Mutating an antibody Fv against a Rhizobium heme-binding protein

The target is a heme-binding protein from Rhizobium: MSKTSIVREAFAISLETATRLVSAAIASEERQSIPMSVVVVDAAGQLVHASRMDGATLLSYEVAQRKAWTAAMTGFDTDGVRHFIESDAGSLRSMPHLPGFSVVSGGLPIIVDKRCVGAIGVSGGPAPIDLAVAKVALESL

The starting Fv, numbered sequentially along each chain, is: VH: EVQLVESGGGLVQPGGSLRLSCAASGFDLGNFNIHWVRQAPGKGLEWVAYIRLYEKSADYADSVKGRFTISADTSKNTAYLQMNSLRAEDTAVYYCSRDTLYYSPFWFLAYWGQGTLVTVSS VL: DIQMTQSPSSLSASVGDRVTITCRASQAINNNLAWYQQKPGKAPKLLIYAASSLESGVPSRFSGSGSGTDFTLTISSLQPEDFATYYCQSDSSGVTFGQGTKVEIK

Here is the predicted structure of the unmutated complex.
Amino acid sequence: MSKTSIVREAFAISLETATRLVSAAIASEERQSIPMSVVVVDAAGQLVHASRMDGATLLSYEVAQRKAWTAAMTGFDTDGVRHFIESDAGSLRSMPHLPGFSVVSGGLPIIVDKRCVGAIGVSGGPAPIDLAVAKVALESL
Amino acid sequence: EVQLVESGGGLVQPGGSLRLSCAASGFDLGNFNIHWVRQAPGKGLEWVAYIRLYEKSADYADSVKGRFTISADTSKNTAYLQMNSLRAEDTAVYYCSRDTLYYSPFWFLAYWGQGTLVTVSS
Amino acid sequence: DIQMTQSPSSLSASVGDRVTITCRASQAINNNLAWYQQKPGKAPKLLIYAASSLESGVPSRFSGSGSGTDFTLTISSLQPEDFATYYCQSDSSGVTFGQGTKVEIK
């Protein structure tokens, strides 16, 4: 019979790593000099680190935060979540009403050895460029 | 740029041993899982082994358990596959591969080396 | 153990054709499914992950669909560089590949 523990271990992205991710996104050539907002959240969807570049639209921060939150809460990139809800009518009608939800491209979970430890969201440019920036930031680690 | 370069393949007799290397560049090996996948001539892909460098554990396909050992030296940014008691059916191109940090909880192999040929024959 | 079965084993097609390849898992794997392209003498290249998500740098003519046990890779308009062998893969009970589907010039 398995031993039951009152607690479980959980892993979360460190501030040091979140800061490096945001800096890498801002420095990336993939950003094409477009001012952007970059948000890193933990596995519970809570902010760890973010930057809103001078010149980024005010909406870009809100959308970047929602992309990161959605990726953290689902464990999937925001494109994957979009494809799923488009295939299920109940999800399509219900999930966009969740506070903080966005399936706009540019949100990626941060997966370490099959565990989601946080997520990154990027917004401010065309969606493909936002996504490319998020991907290159993660690959810089 | 992420790169993986395999080396150490060659001709070996049945029962012999060979050590493959997978030299990584453009990323820190210690933050990722490394896989070995092989392909016999004219055949499909067969997963061989992985090492979970973050959790420091390894696993193997049943066909190679007890004969093959995967390891890594993070100071050299290199993974290894030690192959012992080789058999003719181990003849294949051996690829090393790396996962990525943004796939869901499943291992999908985003980066691959060019492969190294191992031939086991008398 | 999960077995991944691809259909067809091979097909012949012309440039511009719509090509569909299927992969069936022996038990439900949700979206734990990737597609790879492999050209002769080259390493496999990841095309689609999580059943339907397009890997960076992969042309939009490639798409993936399906969930559960039945999955499809579609090439909407076949190009000369798309003649290759395609593999599906899951890690639901260990990393497992389908047997491959060869797409040849008609």

All structures and outcomes here are computed, not measured, and each effect comes from comparing predicted interfaces.

The first variant mutates N to D at position 31 of VH, in CDR-H1, and is strongly disfavored by the calculation. VH N31 only grazes L141, the last residue of the target chain, yet the aspartate variant cannot be placed reliably on the target. So faint a contact does not explain this, though a negative charge may be unwelcome near the chain's terminal carboxylate.

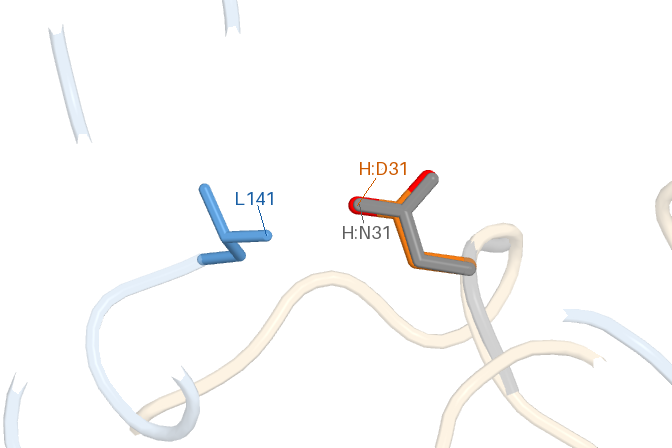
N to D at VH position 31, laid onto the earlier pose near target L141, with the old side chain gray, the new one orange and the target blue. Throughout, dashed lines are the polar contacts of just the one model drawn; the text goes by what most predictions agree on, which may be fewer bonds.

Mutating W to N at position 107 of VH, in CDR-H3, is predicted to be very damaging. The tryptophan lies against target K114, and without it the model finds no convincing complex. An indole offers a broad face to a lysine's hydrocarbon stem, which a small amide probably cannot replace.

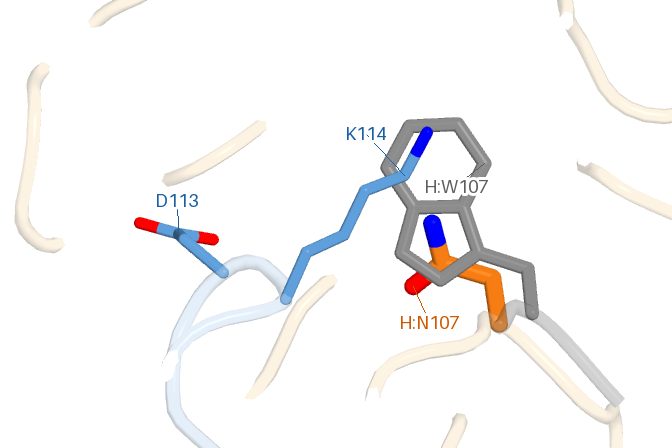
W to N at VH position 107, with target D113 and K114.

With S to G at position 104 of VH, also in CDR-H3, predicted affinity rises. The serine rests on target F76, whereas the glycine only brushes G75, F76, P109 and I111 of the target. Its neighbors VH P105 and F106 now pack against F76, suggesting that the extra room or flexibility lets the loop settle around that ring. This variant becomes the running best.

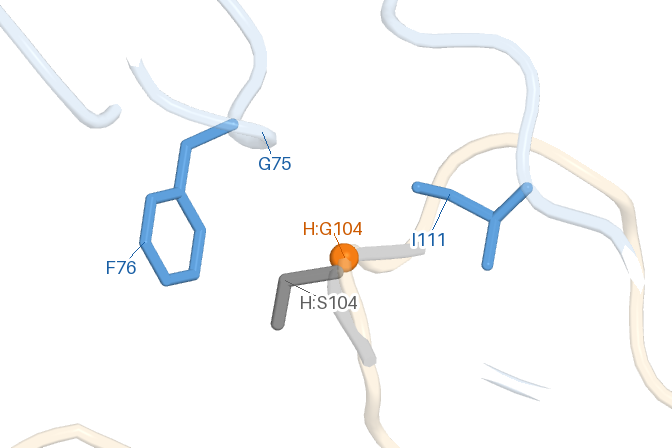
S to G at VH position 104, with target G75, F76 and I111.

The next variant pairs L to I at position 101 with P to Y at position 105, both in VH, and comes out far behind in the prediction. In the running best, VH L101 forms a main-chain hydrogen bond with target strand residue I111 and packs against target L141, while VH P105 sits on target F76. The variant has no trustworthy pose. Branching nearer the backbone could disturb the strand pairing, or replacing proline could reshape the loop, but the effects cannot be separated.

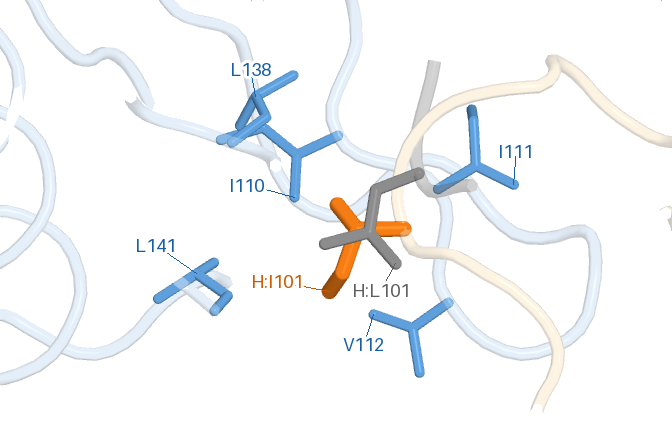
L to I at VH position 101, with target I110, I111, V112, L138 and L141.

Y to R at position 54 of VH, in CDR-H2, is predicted to be tolerated, with no real gain. The tyrosine packs against target F11 and V112. The arginine makes only glancing contact with target V112 and D113, and the salt bridge from VH E55 to target R115 disappears. These contacts seem dispensable here, and the running best keeps its tyrosine.

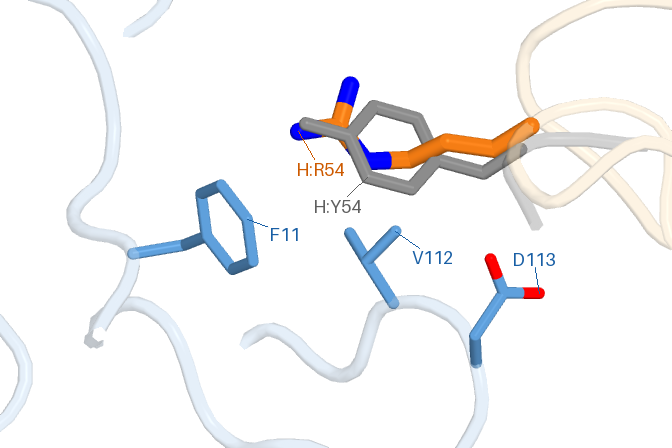
Y to R at VH position 54, with target F11, V112 and D113.

Predicted affinity falls sharply with G to N at position 104 of VH. The glycine lies close to target G75, F76, P109 and I111, and with asparagine no dependable pose emerges. Since glycine also does better than serine, the likely problem is a lack of space for a side chain.

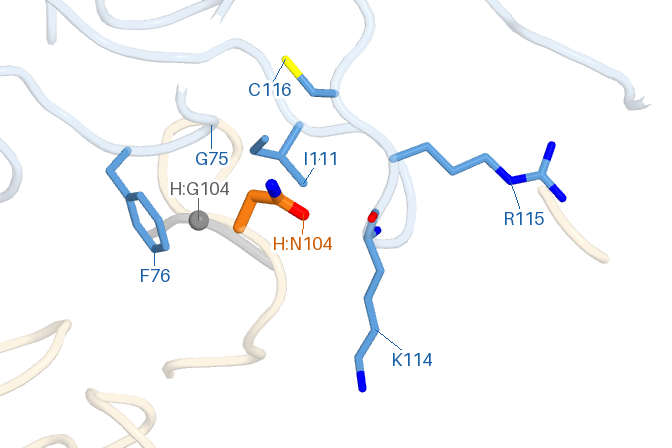
G to N at VH position 104, with target G75, F76, I111 and K114.

F to Y at position 32 of VH, in CDR-H1, leaves predicted affinity essentially unchanged. The tyrosine packs against target L141, which the phenylalanine scarcely reaches. A closer contact does not always bring a benefit, and the mutation is not carried forward.

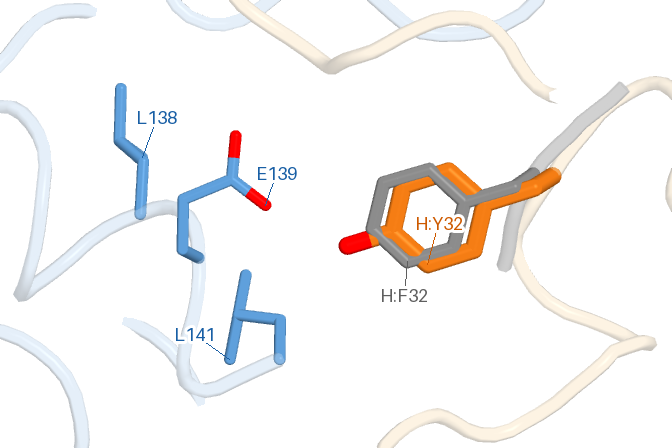
F to Y at VH position 32, with target L138, E139 and L141.

Combining Y to H at position 111 of VH with L to K at position 54 of VL is favored by the calculation. In CDR-H3, the histidine keeps the tyrosine's hydrogen bond to target E139 but gives up its packing there. In CDR-L2, where the leucine hardly meets target K135, the lysine makes a backbone hydrogen bond to it. That bond does not use the new charge, so it may reflect a small shift of the loop. Neither mutation can be credited alone, and both join the running best.

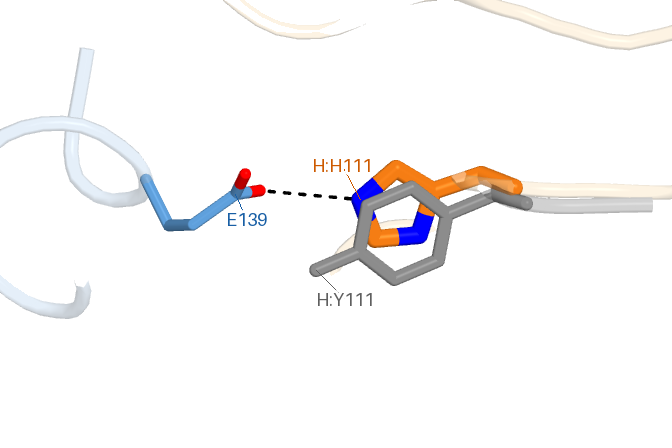
Y to H at VH position 111, with target E139.

A variant with Y to L at position 54 of VH and D to N at position 91 of VL is predicted to be very harmful. Beforehand, VH Y54 packs against target V112, and VL D91, in CDR-L3, forms a salt bridge with target K114. Afterward the complex is too uncertain to interpret. Because VH position 54 accepts arginine, losing the aspartate's charge is the more plausible cause, although leucine is not tested alone.

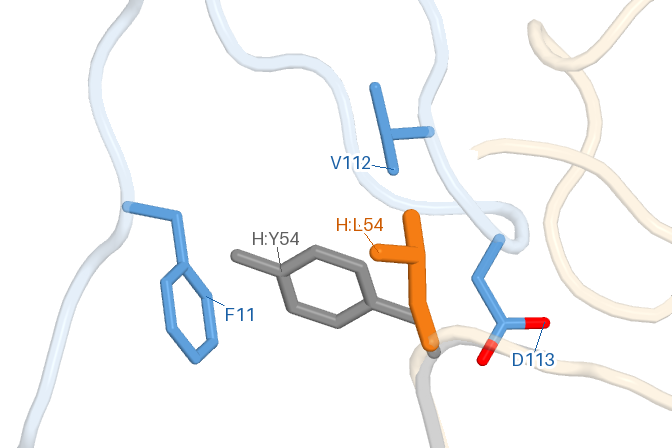
Y to L at VH position 54, laid onto the earlier pose, with target F11, V112 and D113.

S to L at position 52 together with D to Y at position 91, both in VL, is heavily disfavored by the calculation. Leucine cannot make the CDR-L2 serine's hydrogen bond to target H83, tyrosine cannot form the salt bridge to target K114, and no credible pose results. Both variants that remove VL D91 fare badly, which points to its charge without isolating it.

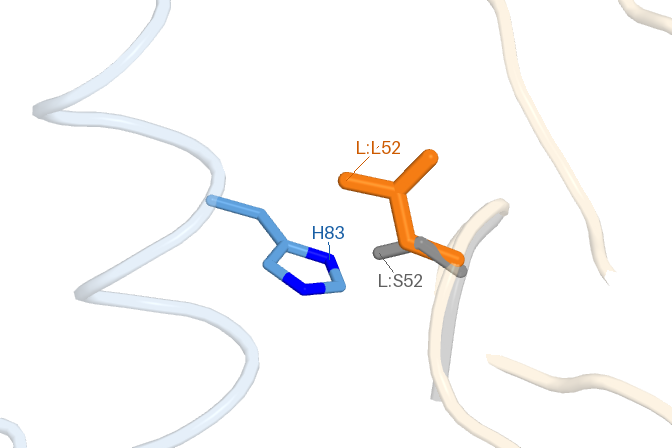
S to L at VL position 52, laid onto the earlier pose, with target H83.

For P to D at position 105 of VH, predicted affinity falls. The proline packs against target F76, while the aspartate merely skims target K114 and forms no salt bridge. VH F106 also leaves F76, and hydrogen bonds from VH T100 to target E139 and from VL Y49 to target D77 are lost. New contacts from VH V2 and R98 to target E139, and from VH D28 to target L141, do not compensate. Proline's rigid, nonpolar ring probably both shapes the loop and suits the aromatic surface, so it stays.

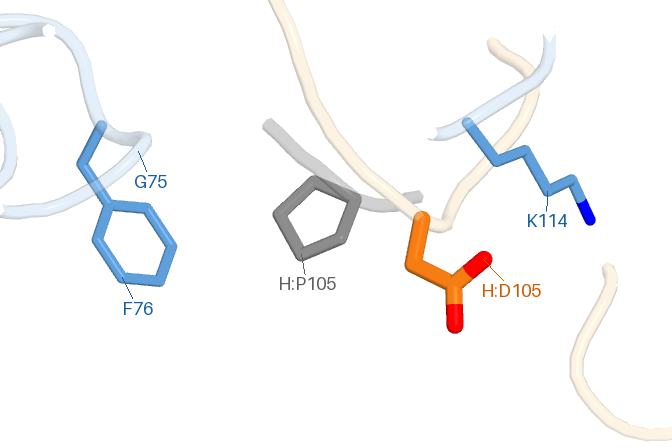
P to D at VH position 105, with target G75, F76 and K114.

Y to K at position 102 of VH, in CDR-H3, comes out well behind in the prediction. The tyrosine packs against target L108, K135 and L138, bridging a strand and a helix, and the lysine variant yields no reliable complex. A slender, charged chain likely covers the leucines poorly and may be repelled by K135.

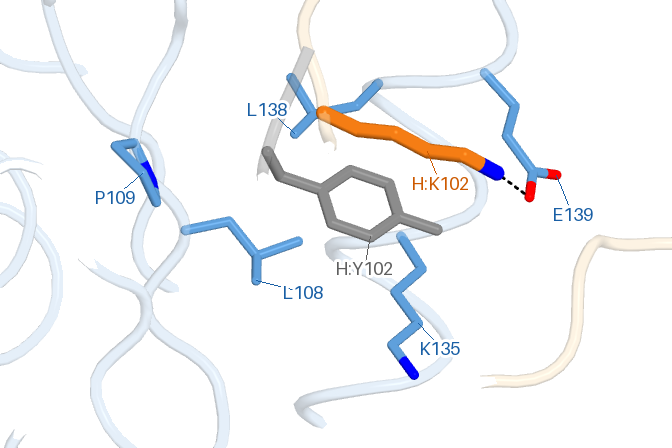
Y to K at VH position 102, with target L108, P109, K135, L138 and E139.

The mutation G to E at position 104 of VH is predicted to be severely damaging. The glycine sits lightly against target G75, F76 and I111, and the glutamate variant cannot be positioned with any certainty. As with asparagine, crowding is the simplest explanation, perhaps compounded by burying a charge.

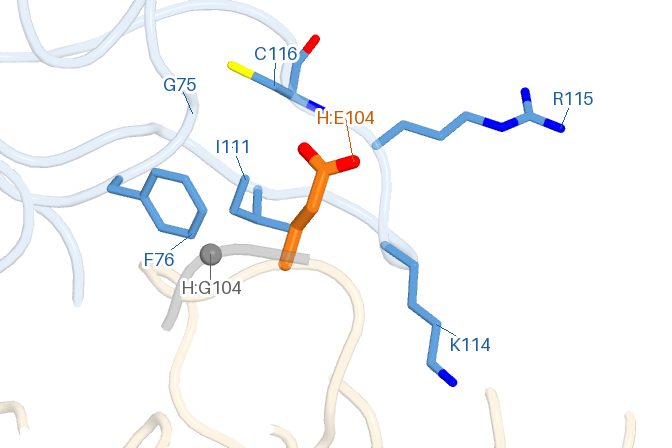
G to E at VH position 104, with target G75, F76, I111 and K114.

S to L at position 56 of VL, in CDR-L2, is predicted to be advantageous. The serine is only just within reach of target K135, whereas the leucine packs against both A132 and K135 on the target helix. An alanine methyl and a lysine stem form a small nonpolar patch that leucine plausibly covers better. The mutation enters the running best.

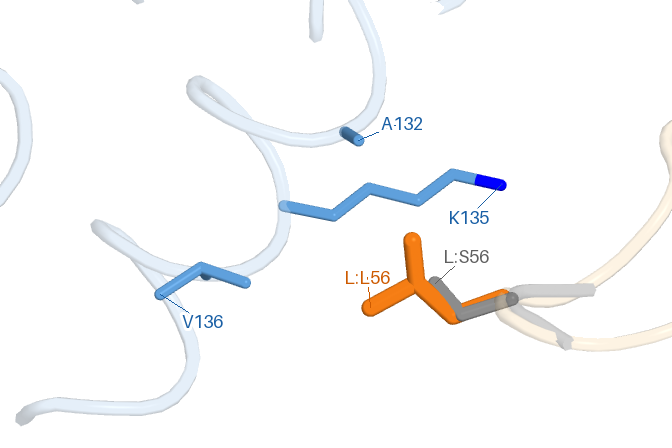
S to L at VL position 56, with target A132, K135 and V136.

The overall best design carries VH G104 and H111 with VL K54 and L56: VH: EVQLVESGGGLVQPGGSLRLSCAASGFDLGNFNIHWVRQAPGKGLEWVAYIRLYEKSADYADSVKGRFTISADTSKNTAYLQMNSLRAEDTAVYYCSRDTLYYGPFWFLAHWGQGTLVTVSS VL: DIQMTQSPSSLSASVGDRVTITCRASQAINNNLAWYQQKPGKAPKLLIYAASSKELGVPSRFSGSGSGTDFTLTISSLQPEDFATYYCQSDSSGVTFGQGTKVEIK

It comes out far ahead of the starting design in the prediction, although the modelled interface is only moderately certain.

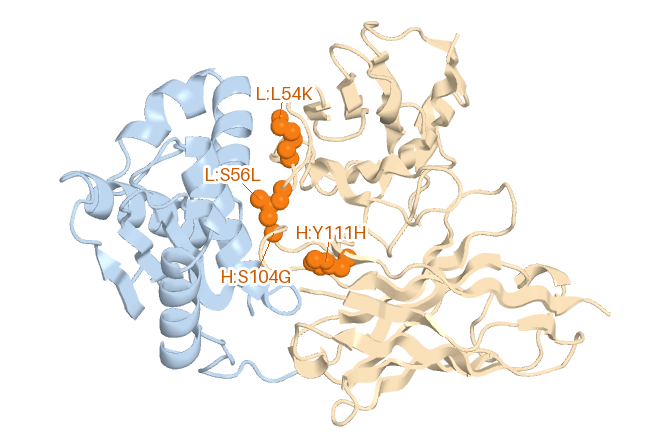
The final complex, with the target pale blue, the binder pale orange and the side chains that differ from the start as orange spheres.

Against this target, the predictions favor a CDR-H3 that combines backbone pairing with close packing. VH L101 pairs with target I111, and an aromatic ring at VH 102 covers target L108, K135 and L138. Glycine at VH 104 appears to let VH P105 and F106 reach target F76. Target K114 is best served by tryptophan at VH 107 and, probably, an acid at VL 91. On the target helix, a nonpolar side chain at VL 56 is favored over A132 and K135.

Polar partners complete the modelled interface, though their individual worth is untested. Target E139 meets VH R98, T100 and H111, and target D113 meets VH R52. Target K135 pairs with VL E55, target D77 with VL Y49 and S53, and target H83 with VL S52.

VH positions 32 and 54 show some latitude. The calculations argue against side chains at VH 104, aspartate at VH 31 or 105, and trading the aromatic rings at VH 102 or 107 for polar or charged groups.